# An Antibody Fv on the Strand and Helices of a Monooxygenase

The surface covered on the antibiotic biosynthesis monooxygenase from Actinomycetes comprised a strand rich in charged residues, a largely hydrophobic helical patch and neighbouring loops. The binder was an antibody Fv.

Target sequence: MAYVVLATWIAKPGEADAIRKILETVTPGNRAEEKVLAFQAHVSKDDPNTFVLYEKYADASGYADHRGTEAFKTHVLGDAIPRLADRTVREFETIE

Starting design: VH: EVQLVQSGAEVKKPGESLKISCKGSGYTSTLYYIAWVRQMPGKGLEWMGMIEMDLLFIRYSPSFQGQVTISADKSITTAYLQWSSLKASDTAMYYCARREISNPDGLPYWGQGTLVTVSS VL: DIVMTQTPLSSPVTLGQPASISCRSSQSLEHAGGENRLSWLQQRPGQPPRLLIYKASNRFSGVPDRFSGSGAGTDFTLKISRVEAEDVGVYYCMQYFLPPYTFGGGTKVEIK

In silico complex, binder last:
Amino acid sequence: MAYVVLATWIAKPGEADAIRKILETVTPGNRAEEKVLAFQAHVSKDDPNTFVLYEKYADASGYADHRGTEAFKTHVLGDAIPRLADRTVREFETIE
Amino acid sequence: EVQLVQSGAEVKKPGESLKISCKGSGYTSTLYYIAWVRQMPGKGLEWMGMIEMDLLFIRYSPSFQGQVTISADKSITTAYLQWSSLKASDTAMYYCARREISNPDGLPYWGQGTLVTVSS
Amino acid sequence: DIVMTQTPLSSPVTLGQPASISCRSSQSLEHAGGENRLSWLQQRPGQPPRLLIYKASNRFSGVPDRFSGSGAGTDFTLKISRVEAEDVGVYYCMQYFLPPYTFGGGTKVEIK
């Protein structure tokens, strides 16, 4: 079983381009993390301010490790999150 | 069931410091926000800010930025609201409220309130 | 900041009769997919606020069905179909569309 996070980020008005650039910047490093099995950011076709992040980890400790990285602190906590109007996180386990 | 229990009423003098608490129980996840809401005597509700317990990320209302400090200790599921120097105008009821990060359902869970009285 | 304007300020109501409270926001509270980030809270005398309605029209668990919410965009309404004695208190709308979150000024419902 793998641990999956579906995160929804809604950018503040005018912040969508910055959020897109941040997600482009962090994705290669995120995919290289030991316990990250998949990482894919998506932008909504209906709302350019809405992004969905599919994050698959070997287990829940992989998500904890991800949030402790310097890249996360710099680019997510220090840059992306302040630009968001709303953030939701839903947790899942894979079937098979 | 989710419960929020706040620290007891406080009577303080201007210039004194104060830290009040909001302790949560009845949940196992740290994926939630704790908001602080002020209600001055006879007045309506004011959102002061919130802290995401998972990331310890804090948002302040511009009206309260620099006036109070919001913090938390997630190991004991407790959020805090803190003043370095109280003013008489800080006399109010202070509520904490909880929202799930997974559900945008407003503020479904509220503490009982902490009455803070600041007078000389 | 999003300004929330509530009317009326006071709503004296005969027991068993309906009450209606209006809330208007200075900008749309609607996110993608038509979800309106508007809630209604009840504050009984001497008690903390209590969530009644979220997403403009969704009744929170345990809230009686005499409470209903409606509206979209910038105009929202809370209705109490038959006011009971325990419904006395102050009602607030709150937007949670964009921080800082903001409340309406409140509507006092009382029995006349």
């Amino acid at each position: 079983m793998a641990y999956v996070v579906l995160a929804t980020w809604i950018a503040k008005p005018g912040e969508a381009d910055a959020i897109r650039k941040i997600l482009e910047t962090v994705t290669p490093g995120n995919r290289a993390e030991e316990k990250v099995l998949a990482f894919q950011a998506h932008v909504s076709k209906d709302d350019p301010n809405t992004f969905v992040l599919y994050e698959k980890y070997a287990d829940a400790s992989g998500y904890a490790d991800h949030r402790g990285t310097e890249a996360f602190k710099t680019h997510v906590l220090g840059d992306a999150i302040p630009r968001l109007a709303d953030r939701t996180v839903r947790e899942f386990e894979t079937i098979e | 069931e989710v419960q929020l229990v706040q620290s007891g009423a406080e009577v303080k003098k201007p210039g004194e410091s104060l830290k009040i608490s909001c302790k949560g129980s009845g949940y196992t996840s740290t994926l939630y926000y704790i908001a602080w809401v002020r209600q001055m005597p006879g007045k309506g509700l004011e959102w002061m800010g919130m802290i995401e317990m998972d990331l310890l990320f804090i948002r302040y209302s511009p009206s309260f930025q620099g006036q109070v400090t919001i913090s938390a200790d997630k190991s004991i599921t407790t959020a805090y609201l803190q003043w370095s120097s109280l003013k008489a105008s800080d006399t109010a009821m202070y509520y904490c409220a909880r929202r799930e990060i997974s559900n945008p359902d407003g503020l479904p869970y509220w503490g009982q309130g902490t009455l803070v009285t600041v007078s000389s | 900041d999003i300004v929330m304007t509530q009317t009326p300020l006071s709503s004296p109501v005969t027991l068993g009769q309906p009450a209606s409270i209006s809330c208007r926001s200075s900008q749309s509270l609607e996110h993608a997919g038509g979800e309106n980030r508007l809630s209604w809270l009840q504050q009984r005398p001497g008690q903390p606020p209590r969530l009644l309605i979220y997403k403009a029209s969704n009744r929170f668990s345990g809230v009686p069905d005499r409470f209903s919410g409606s509206g979209a965009g910038t105009d929202f309404t809370l209705k109490i179909s038959r006011v009971e004695a325990e419904d006395v208190g102050v009602y607030y709308c709150m937007q949670y569309f964009l921080p800082p979150y903001t409340f309406g000024g409140g509507t006092k419902v009382e029995i006349k």

All structures and effects on binding were computational predictions, not measurements. Numbering is sequential along each chain; binder residues carry VH or VL, and all others belong to the target. Each step altered the best design so far, called the template.

## The strand and its flanks

Step 1 combined VH R99->D, VH I101->V and VL R37->H. Both arginines had formed salt bridges with target D86, and the isoleucine had rested against T88 and V89. Modelling placed the variant far below the template. No reliable pose emerged. Removing positive charges around D86 while adding a carboxylate probably caused repulsion, although no substitution was tested alone.

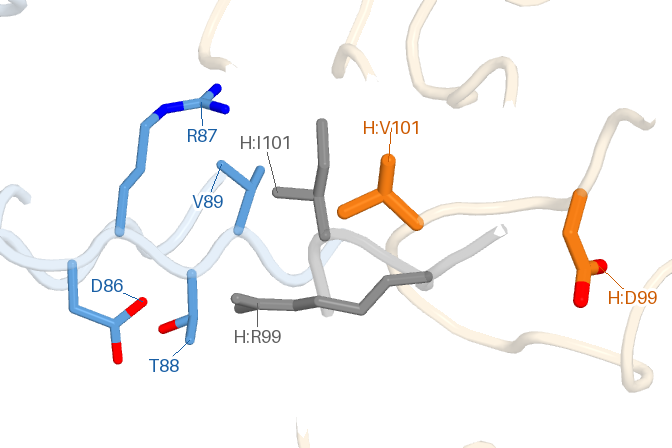
VH R99->D and VH I101->V, with old side chains gray, new ones orange, and target D86, R87, T88 and V89 blue. Here and below, any dashes link polar atoms that lie close in one sampled model; the text goes by what most predictions agree on, which may be fewer bonds.

Step 2, VL F97->I, replaced a ring that only grazed A85. So altered, the binder was expected to bind less strongly. Isoleucine still grazed A85, but VL A32 lost its contact with D47, suggesting that the ring had helped position the VL loops.

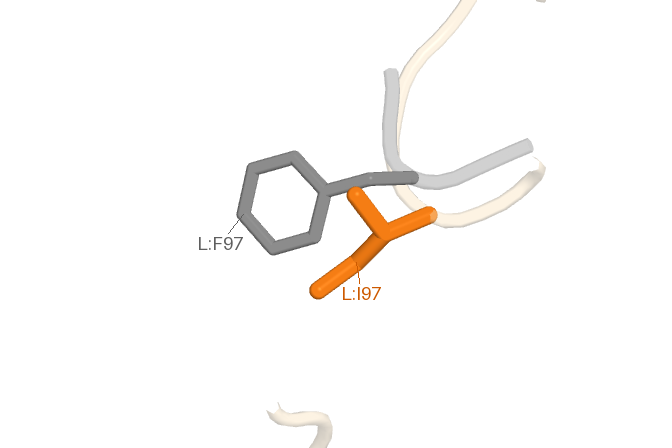
VL F97->I, with no target residue near enough to be drawn.

Step 3 made VH L31->K, where leucine had lain against E91. Predicted binding held steady. Lysine kept that contact and formed a salt bridge with E91, but also approached the positive R67, so attraction and repulsion may have cancelled.

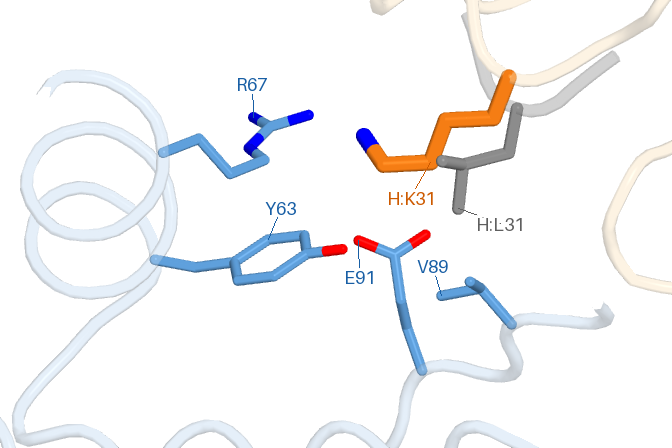
VH L31->K with target Y63, R67, V89 and E91.

Step 4, VH Y33->F, removed a hydroxyl that had hydrogen-bonded to the backbone of R87. In this variant, the modelled association was about as strong as in the template. Phenylalanine made no persistent contact, so the hydrogen bond was perhaps worth little more than the bonds to water it replaced.

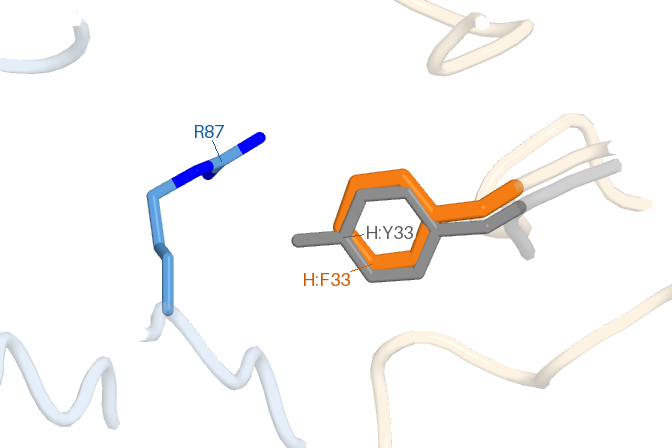
VH Y33->F beside target R87.

## The helical patch

Step 5 introduced VH L55->Y at a leucine nestled among R67, F72 and L77. The prediction was for much looser binding. The complex could not be modelled with confidence; plausibly, a site that suited a compact aliphatic group could not accept a longer, rigid ring with a polar tip. The starting design remained the template.

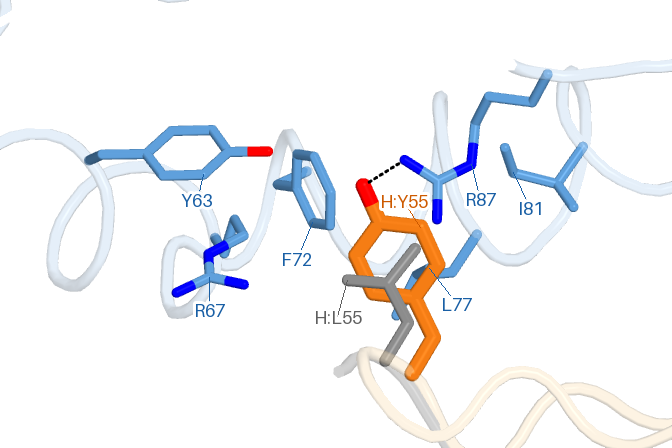
VH L55->Y among target R67, F72, L77, I81 and R87.

## The edges of the site

Step 6 made VL H31->L, where histidine had touched I10. The calculation ranked the variant above the template, and it became the new template. Leucine also lay against I10, probably as a better hydrophobic partner than the polar imidazole. Elsewhere, VH D54 gained a salt bridge with R87, VH L55 reached the same arginine, and VH I101 formed a backbone-to-backbone hydrogen bond with V89, suggesting a small shift in how the Fv sat.

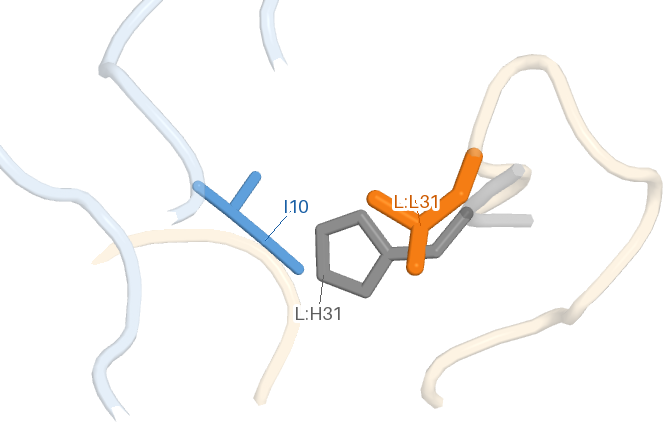
VL H31->L beside target I10.

Step 7 repeated VH L31->K on this template, where the leucine touched V89 and E91. With this substitution, the Fv was expected to bind about as strongly. Lysine again paired with E91 while nearing R67, and VH D54 and VH L55 lost their contacts with R87. Gains and losses apparently balanced, and the lysine was not kept.

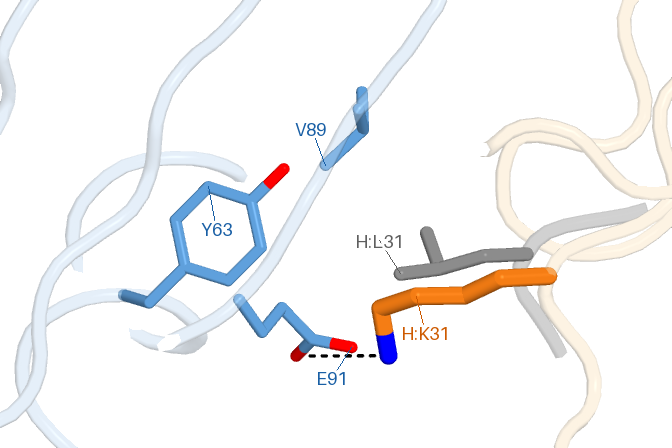
VH L31->K with target Y63, V89 and E91.

Step 8 combined VH I101->L, VH S102->Y and VL L31->I. The isoleucine had touched T88 and V89, the serine had made a backbone hydrogen bond with R90, and the leucine had covered I10. Computed binding stayed level, leaving the template in place. VH L101 retained its packing and backbone bond with V89 but left T88. VH Y102 kept the R90 bond, leaned on that residue and bonded to the V89 backbone. VL I31 still covered I10, while VH D54 lost its bridge to R87. The aliphatic exchanges were probably conservative, though opposing effects could have been hidden.

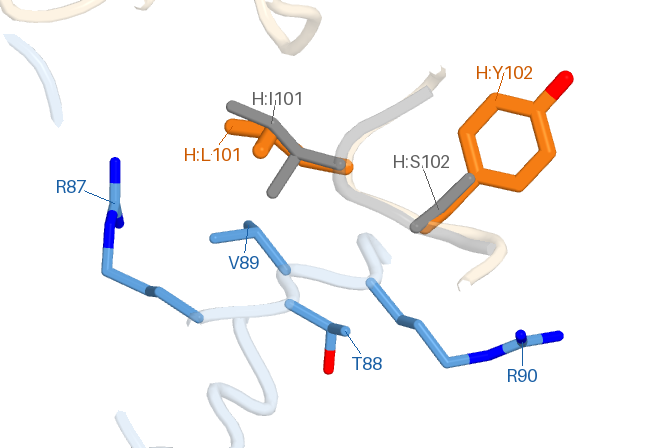
VH I101->L and VH S102->Y along target R87, T88, V89 and R90.

Step 9, VL A32->H, enlarged a residue that touched D47. The variant's predicted affinity was similar to the template's, and it was set aside. Histidine contacted D46 and D47 and hydrogen-bonded to the D46 backbone, but the bridge from VH D54 to R87 disappeared, possibly offsetting the gain.

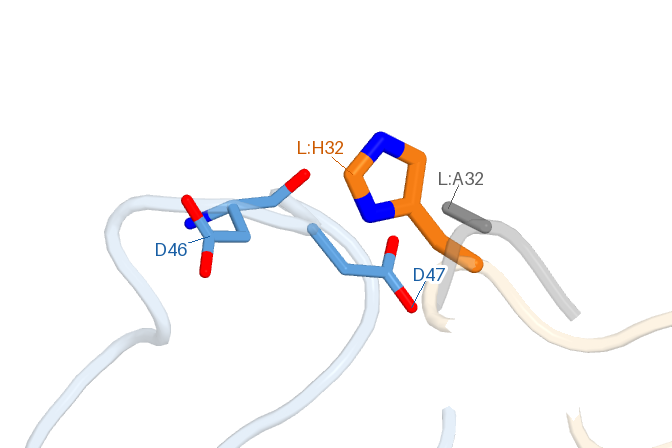
VL A32->H beside target D46 and D47.

## From the helix end along the strand

Step 10 joined VH F57->W, VL R37->Q and VL Y101->R. The phenylalanine had covered I81 and P82, the arginine had paired with D86, and the tyrosine had brushed A85 and D86. This Fv was predicted to bind far more loosely. Tryptophan touched only I81, and neither new VL residue held a steady contact. VH R59 moved away from K12 and exchanged its bonds to the I81 and L84 backbones for bonding to that of A85, while VH S102 settled against R90. Lost charge pairing and a poorer fit at the helix could both have contributed.

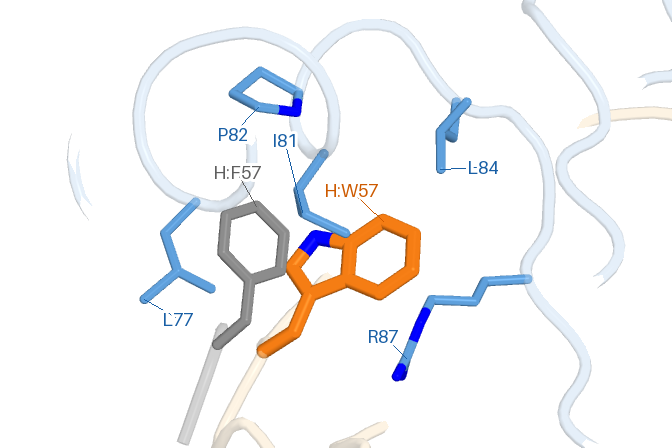
VH F57->W with target L77, I81, P82, L84 and R87.

Step 11 made VH S29->H, VH R99->Y and VL R37->Y. The serine had scarcely reached E91, whereas both arginines had bridged to D86. The computed ranking put the variant far beneath the template. It had no dependable pose. As in step 1, D86 had been deprived of its positive partners, a likely cause that neither step isolated.

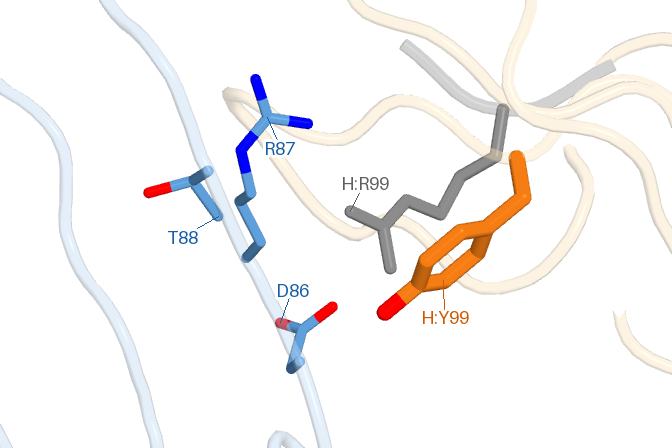
VH R99->Y, laid onto the earlier design's pose, with target D86, R87 and T88.

Step 12 combined VH F57->V, VH S102->H and VL Y101->F. The old residues had, respectively, covered I81 and P82, hydrogen-bonded with R90, and skimmed A85 and D86. With these substitutions, much weaker binding was expected. Valine reached only I81, histidine lay against R90 without the hydrogen bond, and phenylalanine made no lasting contact. VL A32 gained contact with D46, and VL L98 lost it with K12. The loss of P82 echoed step 10, hinting that VH F57 fitted the helix better than larger or smaller groups, although the accompanying changes left this uncertain.

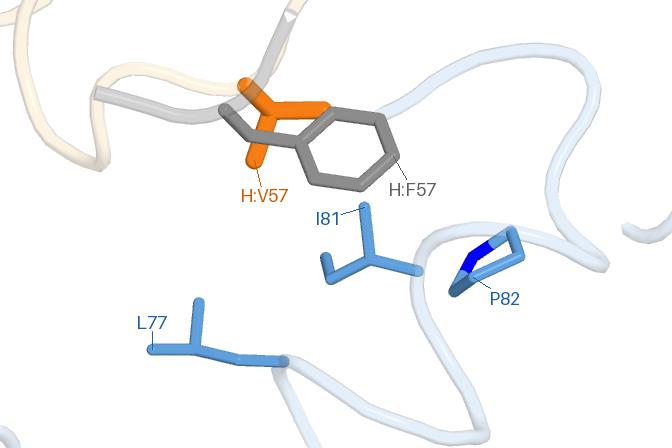
VH F57->V with target L77, I81 and P82.

Step 13 made VH S102->W alone, at the serine that shared a backbone hydrogen bond with R90. Predicted binding deteriorated sharply, so the template from step 6 stood. Tryptophan kept the bond and added packing against R90, and these contacts did not explain the result. Tyrosine had been tolerated in the combination of step 8, so the larger indole may have strained the loop.

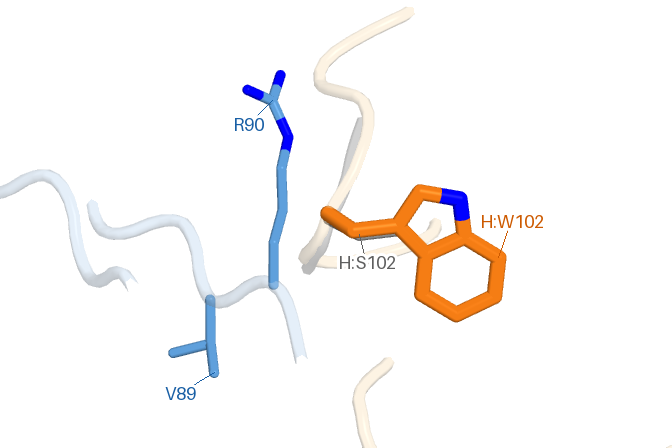
VH S102->W beside target V89 and R90.

## The charged side chains of the strand

Step 14, VH E52->Q, neutralised a glutamate that had formed a salt bridge with R87. In this variant, modelled binding was stronger than in the template, and the substitution was carried forward. Glutamine held R87 through a hydrogen bond. The amide may have cost less to remove from water, or relieved repulsion from VH D54, which already paired with that arginine.

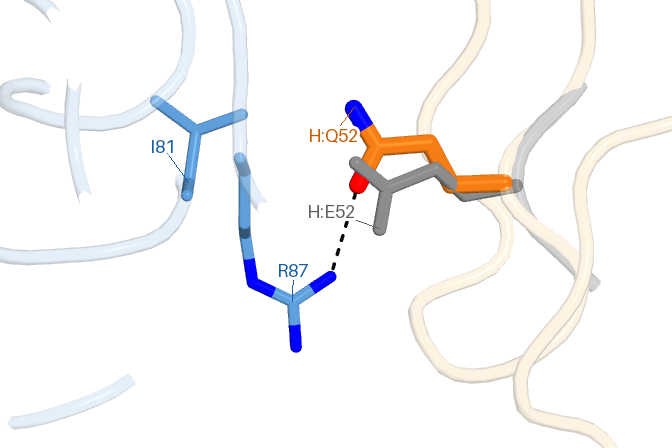
VH E52->Q with target I81 and R87.

Step 15 combined VH L31->K, VH Y32->S and VH P104->S. The leucine had touched V89 and E91, the tyrosine had lacked a stable target contact, and the proline had rested on T88. This Fv was predicted to bind more tightly and became the template. VH K31 bridged to E91, VH S32 stayed out of steady contact, and VH S104 hydrogen-bonded to D86. VH Y33 added packing and hydrogen bonding with R87, VH R99 bonded to the R87 backbone, and VH I101 left T88. The richer polar network may explain the gain. Lysine alone had been neutral on earlier templates, so the serines or the combination probably mattered.

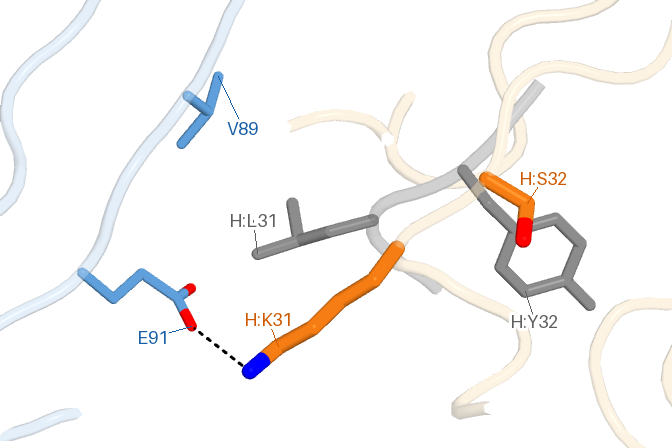
VH L31->K and VH Y32->S with target V89 and E91.

## The interface as a whole

The design from step 15 was the best overall, with a confidently modelled interface and predicted binding far better than at the start. It carried VL H31->L, VH E52->Q, VH L31->K, VH Y32->S and VH P104->S.

Final design: VH: EVQLVQSGAEVKKPGESLKISCKGSGYTSTKSYIAWVRQMPGKGLEWMGMIQMDLLFIRYSPSFQGQVTISADKSITTAYLQWSSLKASDTAMYYCARREISNSDGLPYWGQGTLVTVSS VL: DIVMTQTPLSSPVTLGQPASISCRSSQSLELAGGENRLSWLQQRPGQPPRLLIYKASNRFSGVPDRFSGSGAGTDFTLKISRVEAEDVGVYYCMQYFLPPYTFGGGTKVEIK

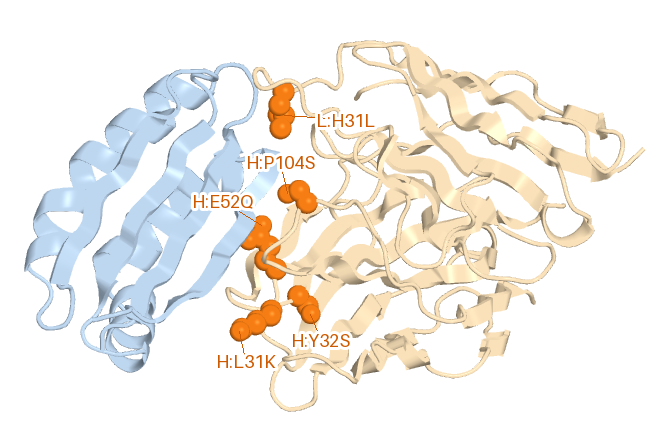
The final complex, with the target pale blue, the binder pale orange and side chains differing from the start as orange spheres.

The predictions favored arginines at VH 99 and VL 37 facing D86, neutral glutamine at VH 52 facing R87, and an aliphatic residue at VL 31 over I10. The helical patch appeared best served by leucine at VH 55 and phenylalanine at VH 57, while an aliphatic residue at VH 101 lay along V89. Lysine at VH 31 and serines at VH 32 and VH 104 were favored as a set. The predictions disfavored tyrosine at VH 55, tryptophan at VH 102, isoleucine in place of VL F97, and every combination that replaced VH F57 or took an arginine from D86.